# Shaping a nanobody against a Bacillales peptidase domain

A phenylalanine in a target loop offers its ring to the binder, near a patch of strand isoleucines bordered by charged side chains. The target is a Peptidase S24/S26A/S26B/S26C domain-containing protein from Bacillales, possibly just one domain of it.

Target sequence: MGKREVAIVGKGFTKDFFDVDAFDCDLHKYPMLCVDKSHSAIIAFELADMGLSQMGLKPGDYLLFSDFCTDSVHNKIILVRMEDRYIIRLAKAISPDTSIVGTPGDIYPSMVLPSENIRIIGVMSGFIKPHDNLEILPGGDL

Starting nanobody: QVQLVESGGGLVQAEGSLRLSCLVSGDFSRAYELGWYRQAPGKQREFVARILILERINYADSVRGRFTISKDNSKKTLYLQMGSLQPEDTAVYYCRLLNEGSYWGQGTQVTVSS

A model of the two together, with the target as the first chain:
């Protein structure tokens, strides 16, 4: 079974919006995760806070995101963009007008955002603990 | 295997507009970059605009405010809307996909007459 690489583009936060350093087209500058060629993830972040602790994730774990979810992101961990900043959150309620994003177990307070102000640009499809094999979340469309 | 096919080039008067399209077969949703580059006669290929994987958009200074890059994931198509065209924009325009490899289309000619 073939392997492929997924770039770790920086630290990711669930608590507040964060910046990502300028993405460089020279992929040699980024650490790479090795995953099965069939895995849907296209980008990864190093988790930097405790917002996903109810899922057994902690700072230093790698979060893998796929580009799109075709139907619903309800109750999935999503990568949200607002203006030029990003946040990793649980999709609690997404509607055409209002998006409510939180953290599992309400570790950090939920945010209520006008849906016209955000884009959901990724869905978490797996994670890797630094000393373990790749773990793939069932909600990565099992 | 990735293939890119540009279309939409042609001859246009200065201050006119054109919309370029790039149809991508394979790997569209796995791209770290989808971009437009151009090459004028006697010059090296230069960057025009790109969409990076986090939906970050960059423009060359010479086109900022006049050109708009966009994509349609369902049609696997990258677009370049070019406005306020000037003779200096005359070039062959190439679409690029970057992932583990770097892939280029064959180009579409844009000619801006004064």
């Amino acid at each position: 079974m073939g392997k492929r690489e997924v770039a770790i583009v920086g630290k990711g936060f669930t608590k507040d919006f964060f910046d990502v350093d300028a993405f460089d087209c020279d992929l040699h500058k980024y650490p790479m995760l090795c995953v099965d060629k069939s895995h849907s993830a296209i980008i990864a972040f190093e988790l930097a806070d405790m917002g996903l602790s109810q899922m057994g994730l902690k700072p230093g774990d790698y979060l893998l995101f796929s580009d799109f979810c075709t139907d619903s992101v309800h109750n999935k961990i999503i990568l949200v963009r607002m203006e030029d900043r990003y946040i990793i959150r649980l999709a609690k309620a997404i509607s055409p007008d209002t998006s409510i994003v939180g953290t599992p177990g309400d570790i950090y307070p939920s945010m209520v955002l006008p849906s016209e102000n955000i884009r959901i640009i990724g869905v978490m499809s797996g994670f890797i603990k630094p000393h373990d094999n790749l773990e793939i979340l069932p909600g990565g469309d099992l | 295997q990735v293939q890119l096919v540009e279309s939409g080039g042609g001859l246009v008067q200065a201050e006119g507009s054109l919309r370029l399209s790039c149809l991508v077969s394979g790997d569209f949703s796995r791209a770290y970059e989808l971009g437009w580059y151009r090459q004028a006669p006697g010059k090296q290929r230069e960057f025009v605009a790109r969409i990076l994987i986090l939906e970050r958009i960059n423009y060359a200074d010479s086109v900022r405010g006049r050109f708009t890059i966009s994509k349609d994931n369902s049609k696997k198509t990258l677009y370049l809307q070019m406005g306020s065209l000037q003779p200096e924009d005359t070039a062959v325009y190439y679409c690029r996909l970057l992932n583990e490899g770097s892939y280029w289309g064959q180009g579409t000619q844009v000619t801006v007459s004064s």

All structures and binding effects here come from a model's predictions, and none is measured. Numbering runs sequentially along each chain, without an antibody scheme. Each candidate is built on, and compared with, the best design so far, called the template. Substitutions always belong to the binder.

## R50K, L52D and E100D

In CDR2, R50 grazes target C25 and L52 rests on target F23, while E100 in CDR3 brushes target R4 and E5. What do R50K, L52D and E100D do together?

Predicted affinity is higher, and this becomes the template. D52 still meets F23, while K50 and D100 make no lasting contact. Binder L54 gains F23, and binder R30 adds a hydrogen bond to the target's H39 backbone. The benefit may be indirect, and no single substitution can claim it.

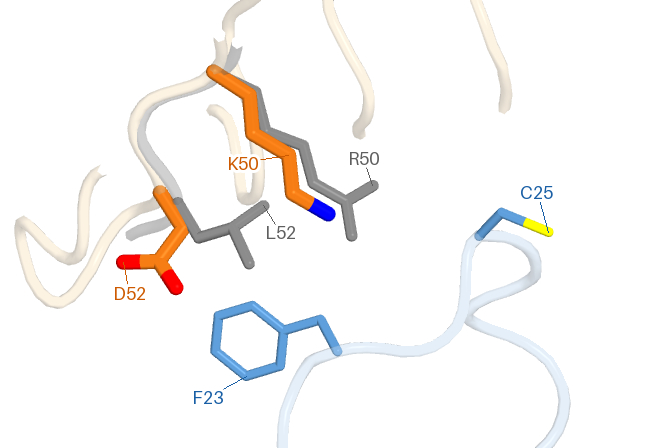
L52D and R50K near target F23 and C25, with old side chains gray, new ones orange and target residues blue. Each close-up shows one of several predicted models, with close polar atoms joined by dashes; the text follows the consensus of the predictions, so the two can differ.

## R30Y, E33W and L54K

R30 in CDR1 lies against target R4 and I42 and hydrogen-bonds to the K37 and H39 backbone. E33 skims target F23. L54 touches target V20, F23, I43 and Y86, bonding to Y86 through its backbone. How do R30Y, E33W and L54K fare?

The candidate is far inferior by the score, and the model cannot place it reliably. Putting a charge in L54's hydrophobic surroundings is one plausible cause.

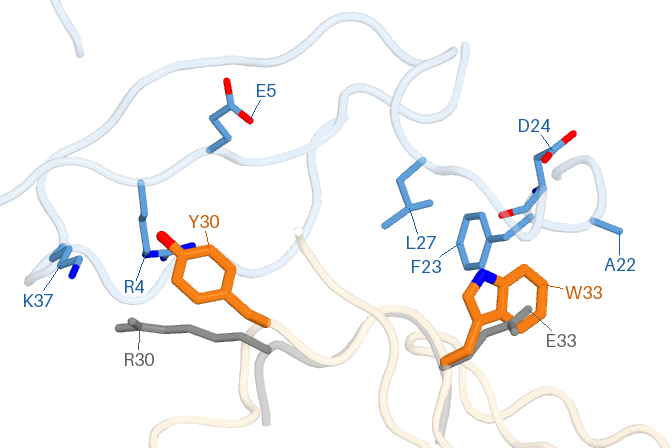
R30Y and E33W, overlaid on the earlier pose, near target R4, F23 and K37.

## R30E and E33G

R30 sits near a like charge, target R4, and E33 only brushes target F23. What follows from R30E with E33G?

Predicted affinity is much lower, with no dependable binding arrangement. Any attraction to R4 seems insufficient to offset losing arginine's backbone bonds or loosening the loop with glycine.

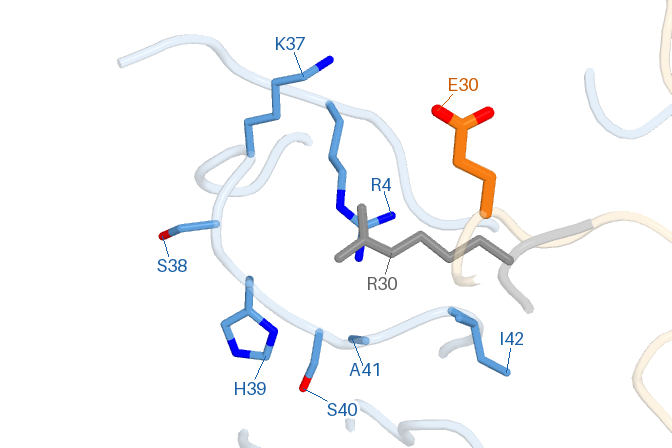
R30E near target R4, K37, H39 and I42.

## R30L and I53A

R30 bonds to the target backbone, while I53 in CDR2 leans on target F23 and I42. How does the interface respond to R30L and I53A?

The score is essentially unchanged, and the template stays. L30 nestles against target R4, S40 and I42, whereas A53 makes only faint contacts. Arginine thus seems dispensable here, although opposing effects could be cancelling.

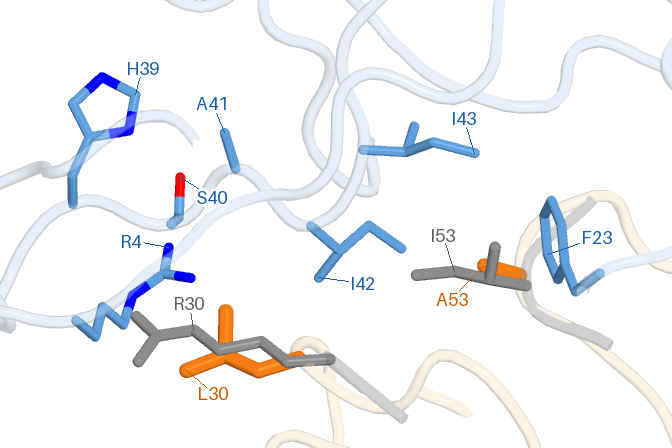
R30L and I53A near target R4, F23, S40 and I42.

## S29K and Y32L

In CDR1, S29 grazes target I42 and D67. Y32 touches target A7 and L27 and hydrogen-bonds to the A7 and I42 backbone. What comes of S29K and Y32L?

This candidate is predicted to bind more tightly and takes over as template. K29 lies along I42 and forms a salt bridge with D67, while L32 meets target F23 and Y30. The charge pair, the new packing or both may outweigh the lost tyrosine bonds.

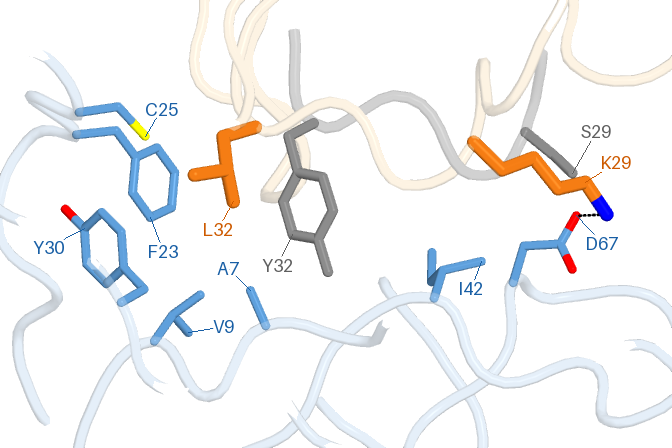
Y32L and S29K near target A7, F23, Y30, I42 and D67.

## R30D and R56F

R30 now bonds to the backbone of target H39 and A41. R56 in CDR2 bonds to that of target V20 and D21 and touches V20 and Y86. What happens with R30D and R56F?

Predicted affinity falls steeply, and no trustworthy complex emerges. Neither new side chain can donate hydrogen bonds, so two anchors may be lost at once.

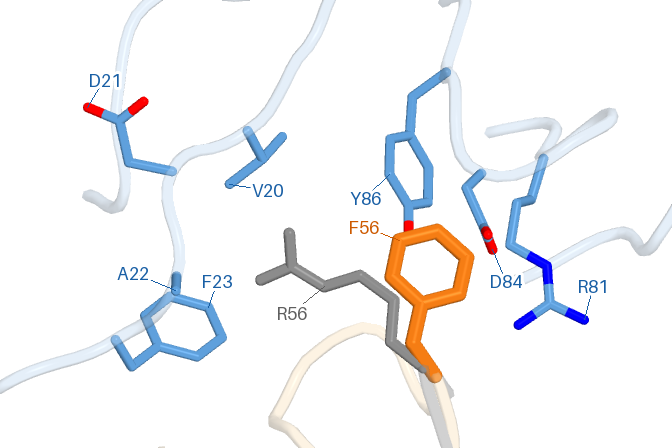
R56F, overlaid on the earlier pose, near target V20, D21 and Y86.

## K29S, R56I and L98G

K29 pairs with target D67, R56 grips the target's V20 and D21 backbone, and L98 in CDR3 touches target C25. Where do K29S, R56I and L98G lead?

The candidate is predicted to bind far more weakly. All three new residues make only glancing contact. Losing a salt bridge, backbone bonds and hydrophobic packing together probably explains the drop.

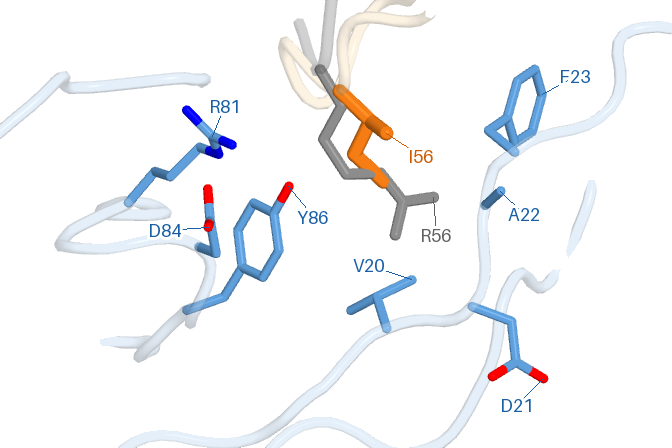
R56I near target V20, D21, F23 and Y86.

## K29W and R30V

Both K29 and R30 touch target I42, besides their respective salt bridge and backbone bonds. How do K29W and R30V compare?

Predicted affinity is lower. W29 scarcely reaches target D67, and V30 keeps only I42. The tryptophan's bulk apparently buys little to replace the polar links.

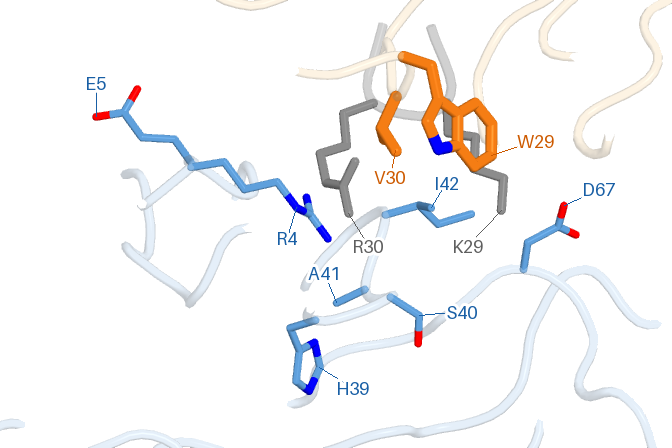
R30V and K29W near target R4, H39, I42 and D67.

## K29S and I53F

K29 bridges to target D67, and I53 sits against target F23, I42 and I43. What is the effect of K29S with I53F?

The pair is superior by the score and enters the template. S29 gives up the salt bridge, but F53 spans target I42, I43, S66, D67 and I121. Binder L32 also gains L27, I42 and I43. The ring probably fills this largely hydrophobic patch better, though it is not tested alone.

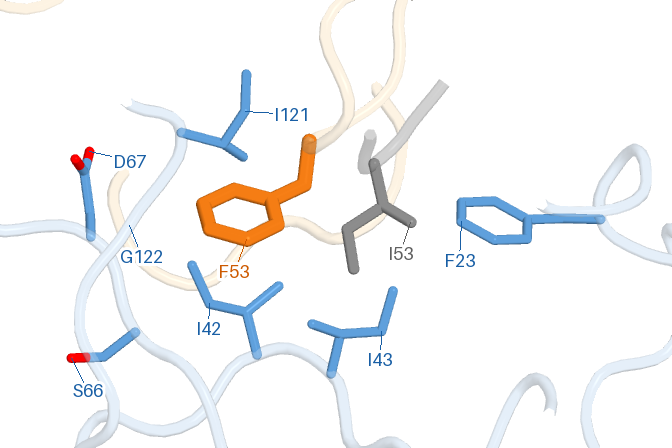
I53F near target I42, I43, S66, D67 and I121.

## K50R and N58K

In CDR2, K50 brushes target F23 and N58 has no persistent partner. What do K50R and N58K bring?

This candidate is predicted to bind more weakly. R50 gains a hydrogen bond to the F23 backbone, and K58 remains unengaged. These contacts do not explain the decline.

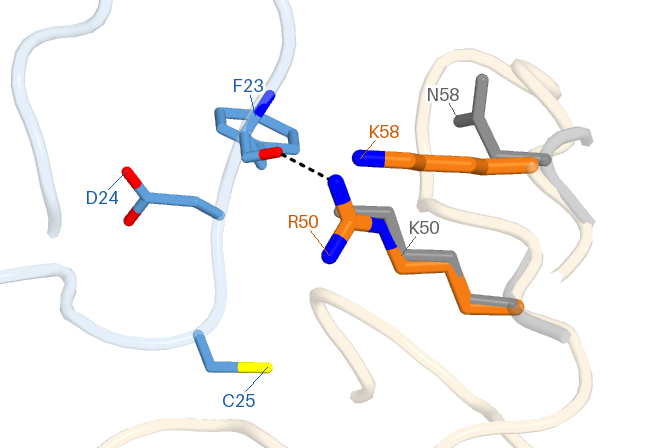
K50R and N58K near target F23, D24 and C25.

## L32K and N58K

L32 lies among target F23, L27, I42 and I43, while N58 holds nothing steadily. How do L32K and N58K perform?

Predicted affinity is about level, so the template stands. K32 bonds to the backbone of target E5 and retains I42, but approaches positively charged R4. K58 skims target F23 and D24. The new bond may roughly balance repulsion and lost packing.

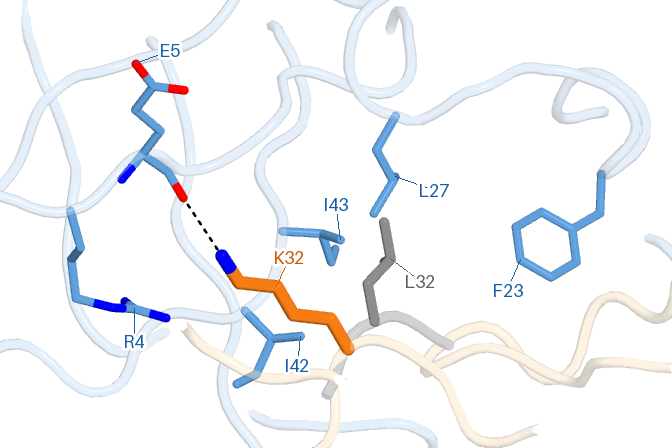
L32K near target R4, E5, L27 and I42.

## L32K, N58K and N99S

L32 and N58 start as before, and N99 in CDR3 grazes target L27. What happens when N99S joins L32K and N58K?

Predicted affinity is higher, and all three carry forward. N99S alone separates this candidate from the previous one, so it makes the difference in this setting, despite having no steady target contact. K32 keeps its E5 bond, touches L27 and I42, and is no longer close to R4. The smaller serine may give lysine room to settle.

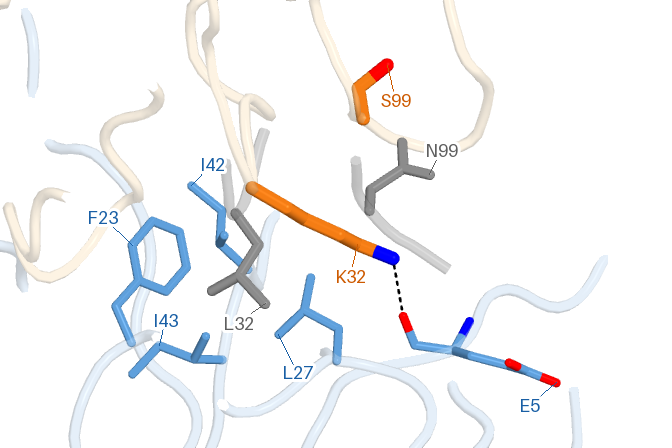
L32K and N99S near target E5, L27 and I42.

## S29I and F53L

S29 now touches target D67, and F53 covers the patch from target I42 to I121. What results from S29I and F53L?

The candidate is far inferior by the score. L53 retains only target I43, I29 hardly meets I42, and binder K32 loses its E5 bond and I42 contact. Leucine seems too small to replace the ring, though S29I may contribute.

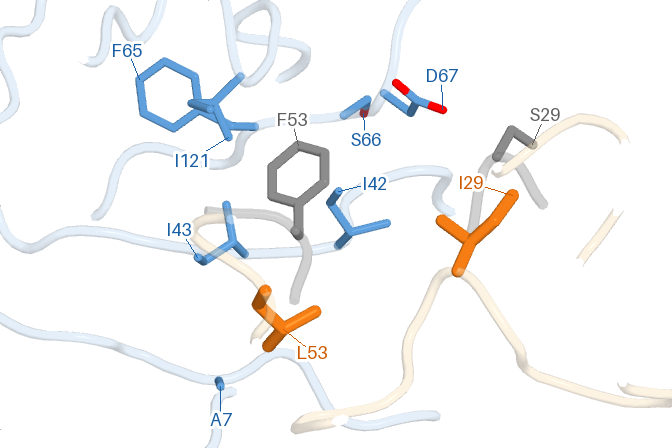
F53L and S29I near target I42, I43, D67 and I121.

## D52G and L54V

D52 rests on target F23. L54 touches target F45 and Y86, and its backbone bonds to R81 and Y86. How does CDR2 respond to D52G and L54V?

Predicted affinity is far lower, and the placement is uncertain. Glycine's flexibility and valine's shorter, branched shape could each disturb the loop that presents F53.

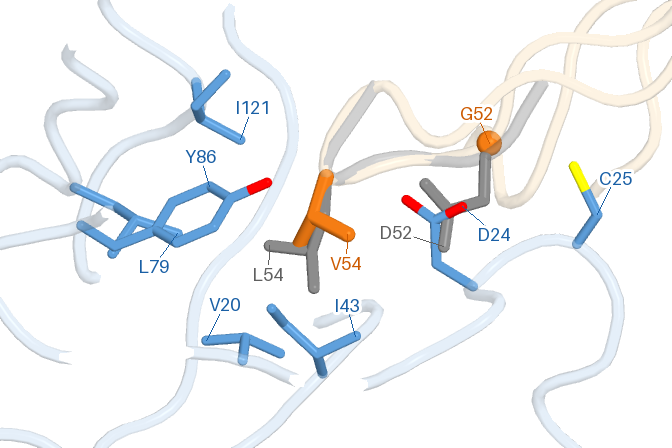
L54V and D52G near target V20, I43, Y86 and I121.

## F53V, R56I and K58T

F53 covers the target's isoleucines, and K58 grazes target F23. R56 touches F23 and bonds to target Y30 and the D21 backbone. What do F53V, R56I and K58T produce?

This candidate is predicted to bind much more weakly, without a convincing docked structure. Removing both the ring and arginine's hydrogen bonds probably leaves CDR2 too little grip.

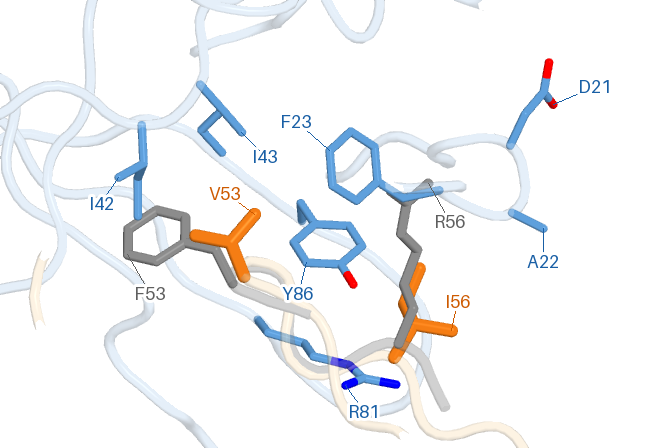
F53V and R56I near target D21, F23, I42 and I43.

## The final design

The best design is the template made with L32K, N58K and N99S. Relative to the start, it carries Y32K, R50K, L52D, I53F, N58K, N99S and E100D. It is far superior by the score, and its interface is confidently predicted.

Final nanobody: QVQLVESGGGLVQAEGSLRLSCLVSGDFSRAKELGWYRQAPGKQREFVAKIDFLERIKYADSVRGRFTISKDNSKKTLYLQMGSLQPEDTAVYYCRLLSDGSYWGQGTQVTVSS

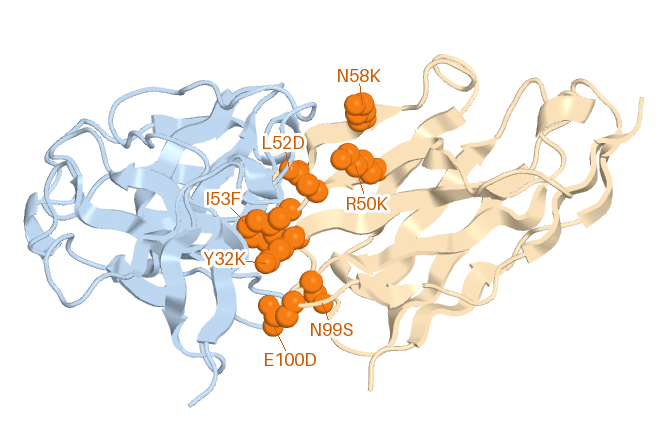
The final complex, with the target pale blue, the binder pale orange and side chains that differ from the start as orange spheres.

## What this target wants

The predictions favor a hydrophobic center in CDR2, with an aromatic ring at binder position 53 over target I42, I43 and I121, and leucine at 54 against F45 and Y86. Binder E33, K50, D52 and R56 gather around target F23, while binder L98 meets target L27.

Around this center, they favor long side chains that donate hydrogen bonds to the target backbone: R30 to K37 and H39, R56 to D21, and K32 to E5, the last helped by a small serine at 99. Binder E55 and D100 form salt bridges with target R119 and R4. Position 29 can remain serine.

The predictions discourage acids at 30, hydrophobic replacements at 56, lysine or valine at 54, and shrinking F53. Each warning rests on substitutions made in combination, so the individual causes remain inferences.